A helix-borne phenylalanine stood out in the binding site of the target, a pentatricopeptide repeat-containing protein from Dipteronia, or possibly one domain of it. All structures and binding effects described here were computed, not measured.

Target sequence: MHLFTVIQSTEIFRRHYQMVEQGIHPDKMTYNSLILGHLREGKLSKVEDLVSDMKINGLNPKADTYNILVKGFCELNNFGEAYIWYREMFENGFLPSHSICNELATGLKREGRLKEAQIISSEMSIKGMDVM

Starting minibinder, 76 residues: MSKEEKELLKFMDDAAMEIFMEIYKRARKVAKEKGIDLEEAIKALAKEGPGEAMKEFLARVEKYLKEQAKKKKKKQ

That phenylalanine, target Phe13, met binder Phe20 from the first helix and binder Pro50, Ala53, Met54 and Phe57 from the second. Each trial mutated the baseline, meaning the best binder found up to then.

In trial 1, predicted affinity of the p.Phe20Val/p.Tyr24Asp variant fell relative to the baseline. Binder Phe20 had nestled among target Phe13, His16, Tyr17 and Val20, while binder Tyr24 had covered the target's Ile24–Pro26 loop and hydrogen-bonded to its backbone. The variant could not be placed reliably. Lost aromatic packing was a plausible cause, but neither mutation could be blamed individually.

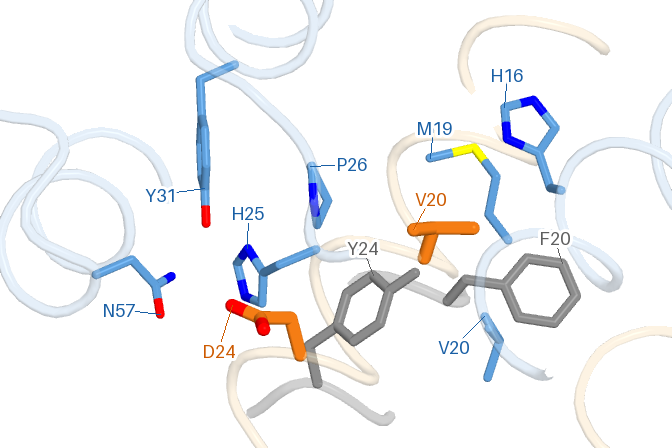
The p.Phe20Val/p.Tyr24Asp variant laid onto the earlier pose, with old side chains gray, new ones orange, and target residues including His16, Val20 and Pro26 blue. These views use one predicted model apiece and draw its polar contacts as dashes; the text follows the consensus of the predictions, so the two can differ.

With p.Asp13Thr/p.Tyr24Val present in trial 2, the binder's hold was predicted to loosen greatly. Binder Asp13, on the first helix, had hydrogen-bonded to target His16. Threonine may have failed to reproduce that bond, and valine lacked tyrosine's reach toward the loop, but no dependable pose emerged to check either idea.

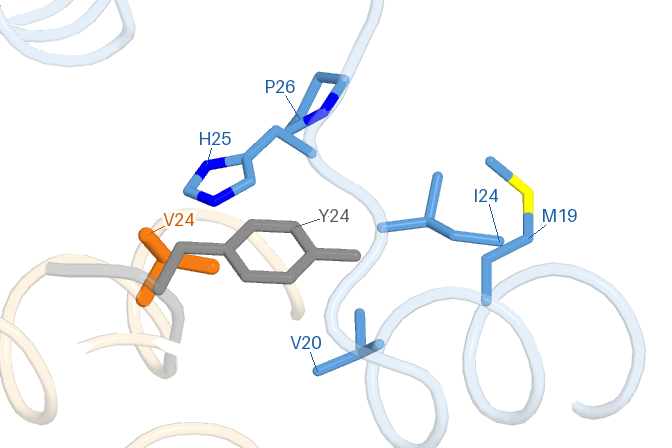
Mutation p.Tyr24Val beside target Val20, Ile24, His25 and Pro26.

In trial 3, p.Met12Glu/p.Ile42Leu strongly destabilized the modelled complex. Binder Met12 had rested against target Gln8, Ser9 and Ile12, and binder Ile42, on the second helix, against target Val20 and Gly23. Partly burying a charge at position 12 seemed the harsher change, although the mutations were not separated and the new pose was uncertain.

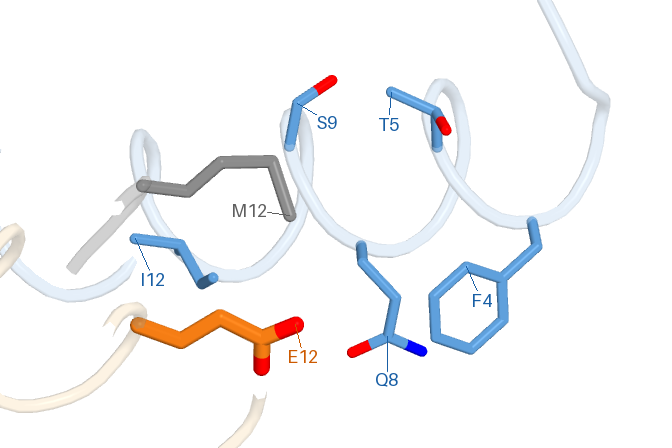
Mutation p.Met12Glu laid onto the earlier pose, near target Gln8, Ser9 and Ile12.

Edited by p.Met17Gln in trial 4, the binder was expected to bind about as strongly. This first-helix methionine had touched target His16, Thr30 and Leu34, whereas the more polar glutamine kept only His16. The other contacts apparently added little, and the baseline stayed.

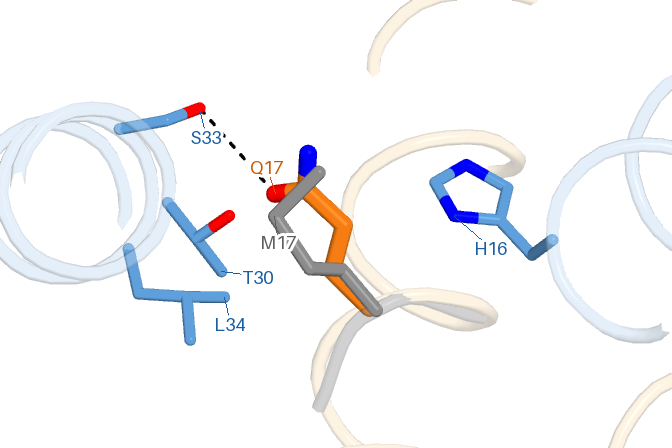
Mutation p.Met17Gln among target His16, Thr30, Ser33 and Leu34.

For the p.Asp14Ser/p.Arg28Asn variant of trial 5, computed affinity fell. Binder Asp14 had only grazed the target, but binder Arg28, farther along the first helix, had formed a salt bridge with target Asp53 and a hydrogen bond to target Asn57. A short, neutral asparagine could not supply that bridge, which perhaps explained the loss; the variant's own contacts were unresolved.

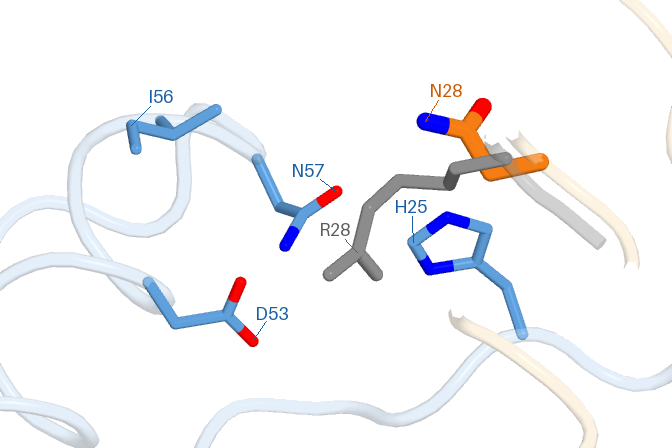
Mutation p.Arg28Asn near target Asp53, Ile56 and Asn57.

With p.Pro50Lys/p.Leu65Gln in trial 6, the predicted hold tightened. On the binder's second helix, Lys50 lay against target Phe13 and Tyr17, as proline had. Binder Gln65 packed against and hydrogen-bonded to target Thr5, which leucine had hardly reached. Packing also grew elsewhere, though binder Ala46 lost its backbone hydrogen bond to target Tyr17. Either the new polar contact or removing proline from a helix could have helped. Both mutations entered the baseline.

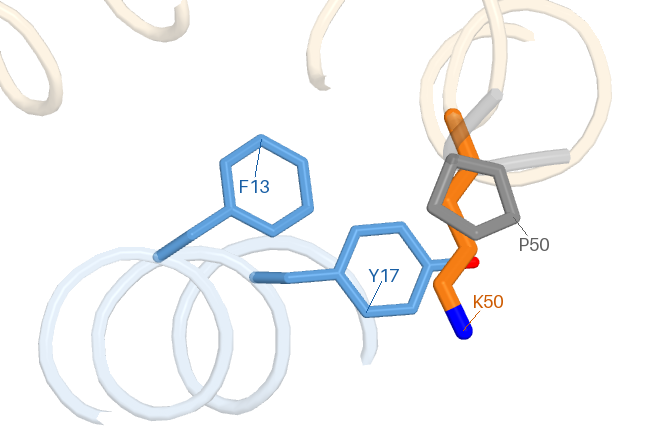
Mutation p.Pro50Lys beside target Phe13 and Tyr17.

In trial 7, p.Lys10Arg/p.Glu18Leu severely destabilized the predicted complex. On the binder's first helix, Lys10 had merely brushed target Ser33, while Glu18 had hydrogen-bonded to target His38. Leucine's side chain could not make that bond and was the likelier culprit, though it was not tested alone and no trustworthy pose was found.

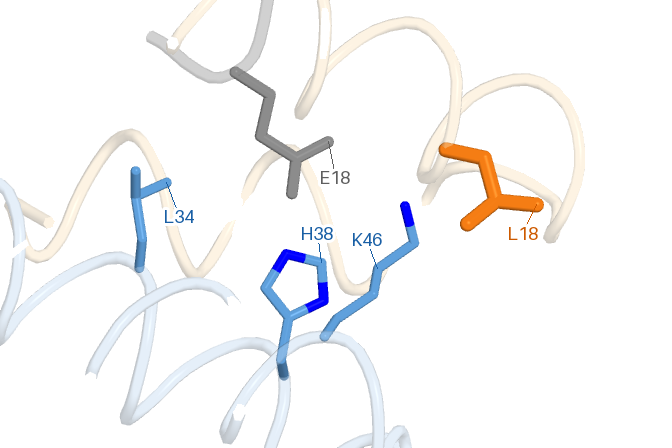
Mutation p.Glu18Leu laid onto the earlier pose, near target Leu34, His38 and Lys46.

Carrying p.Asp14Phe in trial 8, the binder was predicted to bind far more strongly. Aspartate had skimmed target Ser33 and Leu34; phenylalanine settled against target Leu34, Gly37, His38 and Glu41. The glycine, lacking a side chain, probably left a hollow that suited a broad nonpolar ring. The gain came even though binder Tyr24 lost its contacts with target Val20 and Ile24. Phe14 joined the baseline.

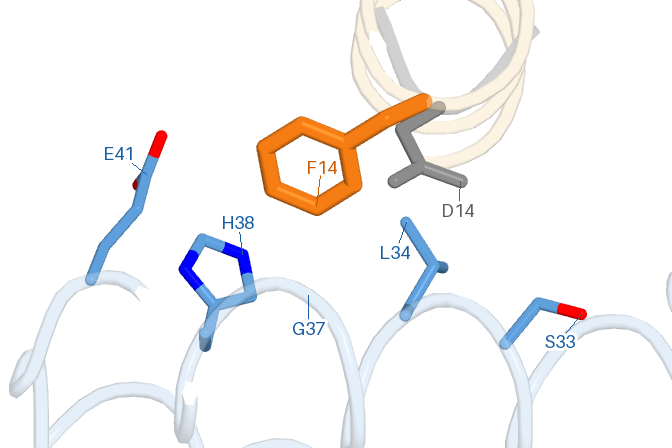
Mutation p.Asp14Phe with target Leu34, Gly37, His38 and Glu41.

For p.Lys43Gln/p.Lys50Arg in trial 9, modelled affinity stayed roughly level. Binder Gln43, on the second helix, kept lysine's packing against target Gln22 and Gly23 and added a hydrogen bond to the Gln22 backbone. Binder Arg50 formed a salt bridge with target Glu21, but left target Phe13 and approached the like charge of target Arg14. Gains and costs may have cancelled, and neither mutation was kept.

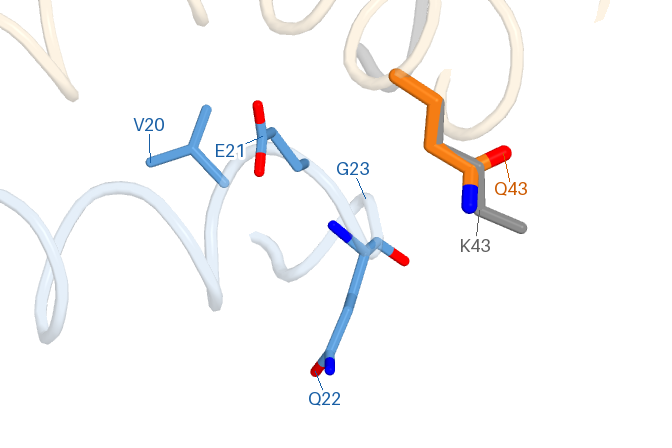
Mutation p.Lys43Gln near target Glu21, Gln22 and Gly23.

With p.Tyr24Val alone in trial 10, the computed hold was about the same. The tyrosine had by now been touching target His25 and Pro26 and hydrogen-bonding to target Asn57. Valine retained only Pro26, while binder Phe20 picked up target Thr30. This tolerance cast suspicion on p.Asp13Thr in trial 2, although the baseline had since changed. Tyrosine stayed.

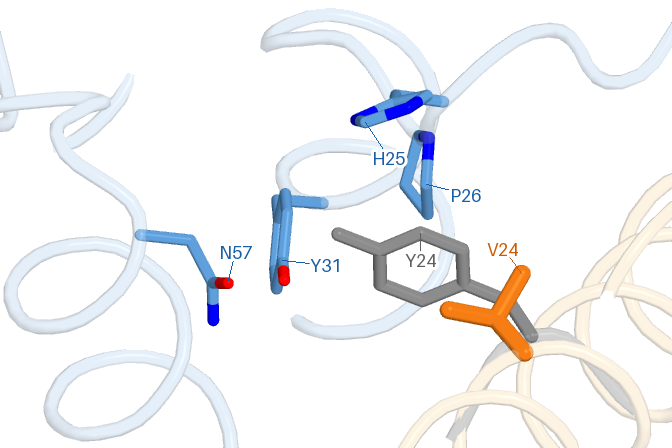
Mutation p.Tyr24Val with target His25, Pro26, Tyr31 and Asn57.

In trial 11, p.Glu18Tyr/p.Tyr24Ala greatly destabilized the modelled complex. No reliable pose remained. Alanine probably gave up most of the loop packing, but a small residue had just been tolerated there, so the stronger suspect was bulky tyrosine replacing the glutamate that bonded to target His38.

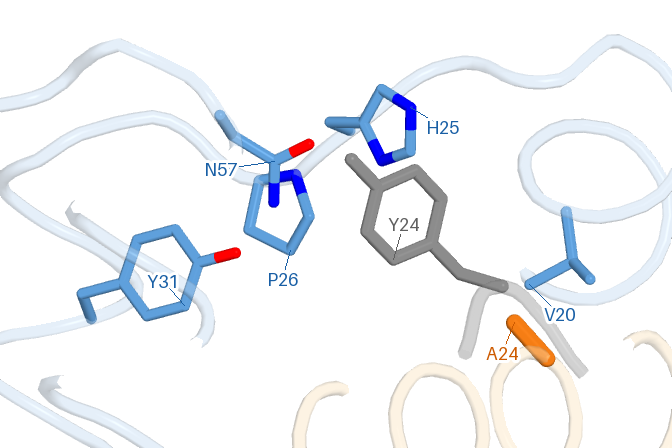
Mutation p.Tyr24Ala near target His25, Pro26 and Asn57.

Edited by p.Met12Ala in trial 12, the binder was expected to bind about as well. Methionine had spanned target Thr5, Gln8, Ser9 and Ile12; alanine reached only Ser9. Binder Leu8 and Leu9 took up target Thr5 and Ile12 respectively, perhaps compensating, while binder Gln65 lost its hydrogen bond. Bulk at position 12 seemed dispensable, but the baseline was unchanged.

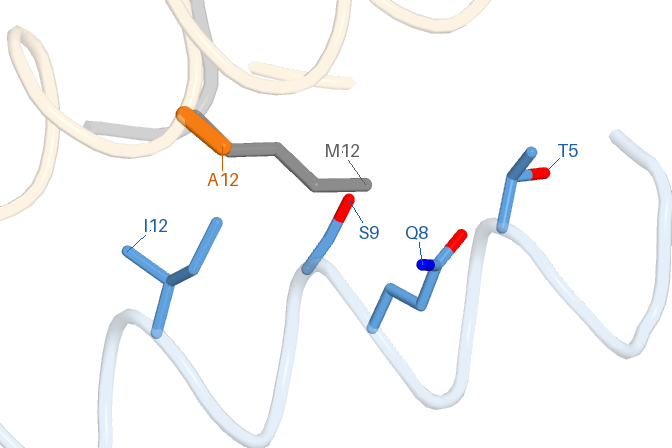
Mutation p.Met12Ala among target Thr5, Gln8, Ser9 and Ile12.

For the p.Glu5Val variant of trial 13, predicted affinity stayed about level. Near the start of the binder's first helix, valine leaned on target Phe4 as glutamate had, suggesting that this contact did not depend on charge. The mutation was not retained.

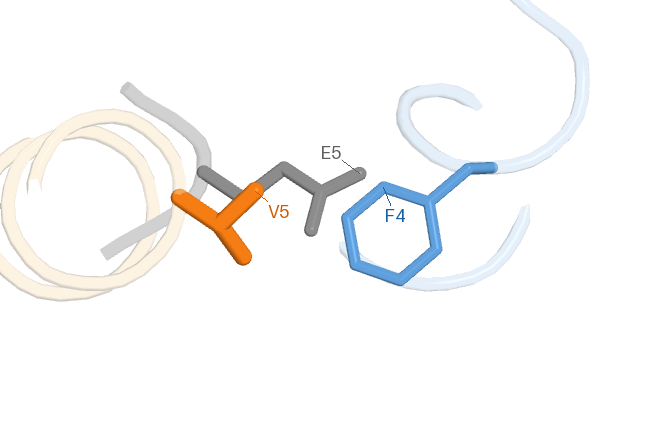
Mutation p.Glu5Val beside target Phe4.

With p.Tyr24Leu in trial 14, the modelled hold loosened. Leucine kept target Pro26 but lost target His25 and Asn57, and binder Arg28 also lost its hydrogen bond to Asn57. Valine had shed the same direct contacts without a net penalty, so the indirect loss may have made the difference.

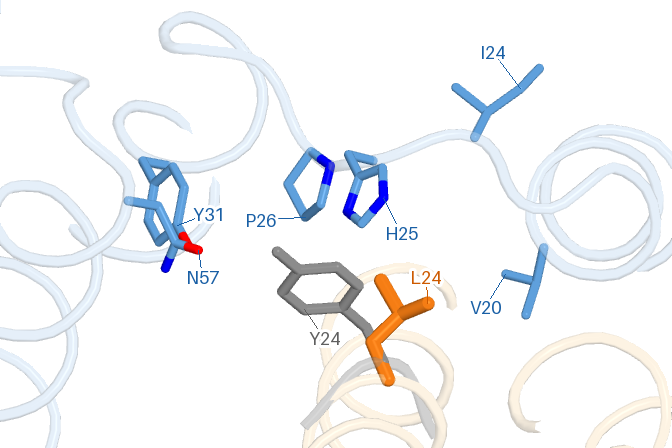
Mutation p.Tyr24Leu with target His25, Pro26, Tyr31 and Asn57.

In trial 15, p.Leu9Asn/p.Tyr24Phe left the complex's computed stability essentially unchanged. Binder Asn9 exchanged leucine's packing against target Phe4 and Gln8 for a hydrogen bond to Gln8. Binder Phe24 preserved the ring contacts with target His25, Pro26 and Asn57 without the hydrogen bond, hinting that tyrosine's hydroxyl was optional. Neither mutation was adopted.

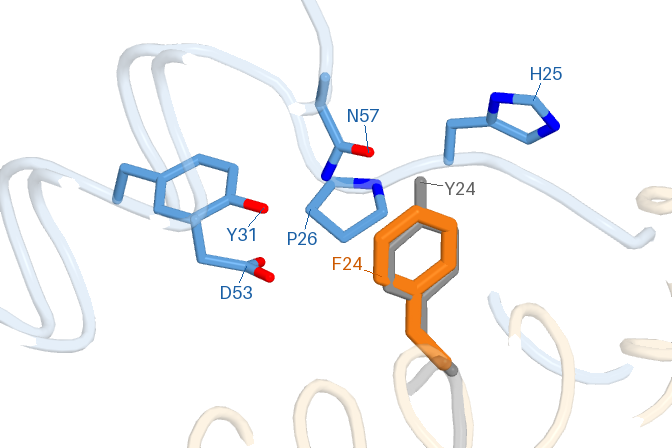
Mutation p.Tyr24Phe beside target His25, Pro26 and Asn57.

Carrying p.Ala16Glu/p.Ile23Asp in trial 16, the binder was predicted to bind far less strongly. On its first helix, Ala16 had sat against target His16, and Ile23 had lightly touched target Val20. The variant had no credible pose. Crowding at position 16 or burial of either acid could have been responsible.

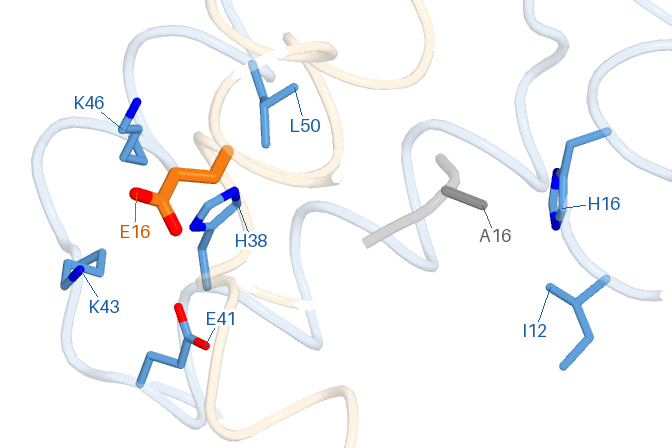
Mutation p.Ala16Glu laid onto the earlier pose, with target residues including Ile12 and His16.

For p.Phe20Ile/p.Met21Val in trial 17, predicted affinity rose. Binder Ile20 kept target His16, Tyr17 and Val20 but released target Phe13, which binder Ala16 and Ile19 now contacted. Binder Val21 met target Pro26, Tyr31 and Leu34 as methionine had, and binder Tyr24 regained target Val20. The smaller branched side chains may have let the helix seat more closely, though neither could be credited alone. Both were kept.

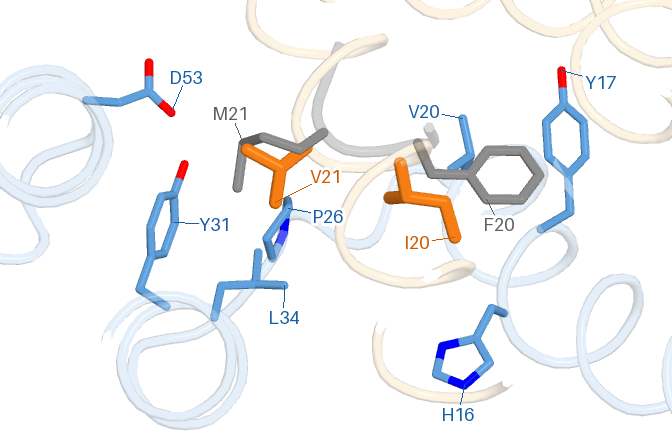
Mutations p.Phe20Ile/p.Met21Val among target His16, Tyr17, Val20, Pro26, Tyr31 and Leu34.

The best design overall carried p.Asp14Phe/p.Phe20Ile/p.Met21Val/p.Pro50Lys/p.Leu65Gln. It was predicted to bind far better than the start, with a confidently modelled interface.

Final sequence: MSKEEKELLKFMDFAAMEIIVEIYKRARKVAKEKGIDLEEAIKALAKEGKGEAMKEFLARVEKYQKEQAKKKKKKQ

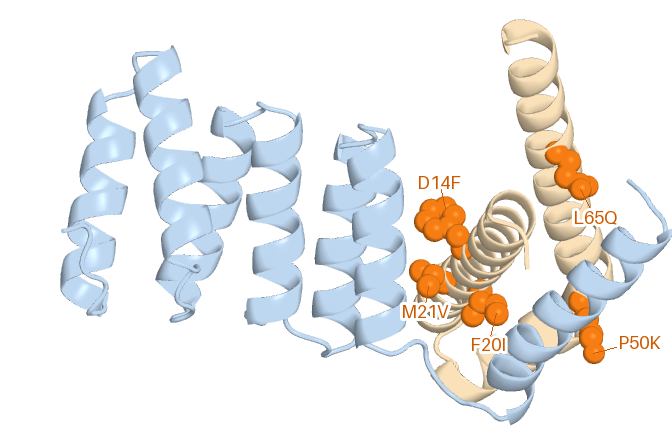
The whole final complex, with the target pale blue, the binder pale orange, and side chains that differ from the start as orange spheres.

For this target, the predictions favored a nonpolar helical face interspersed with specific polar partners. The clearest preference was an aromatic ring at binder position 14, over target Leu34, Gly37 and His38. Compact branched hydrophobes at binder positions 20 and 21 were favored as a pair, as were binder Lys50 and Gln65. In the final model, Lys50 formed a salt bridge with target Glu21, while Gln65 was no longer among the contacts. Binder Ala16, Ile19, Ala53, Met54 and Phe57 gave target Phe13 a nonpolar surround.

The predictions also favored keeping binder Asp13, Glu18 and Arg28 opposite target His16, His38 and Asp53 respectively, and avoiding acids at binder positions 12, 16 and 23, although all of that rested on paired mutations. Binder positions 5, 9, 12, 17 and 43 tolerated the uncharged replacements tried. At binder position 24, the later models accepted tyrosine, phenylalanine or valine against target Pro26, but disfavored leucine.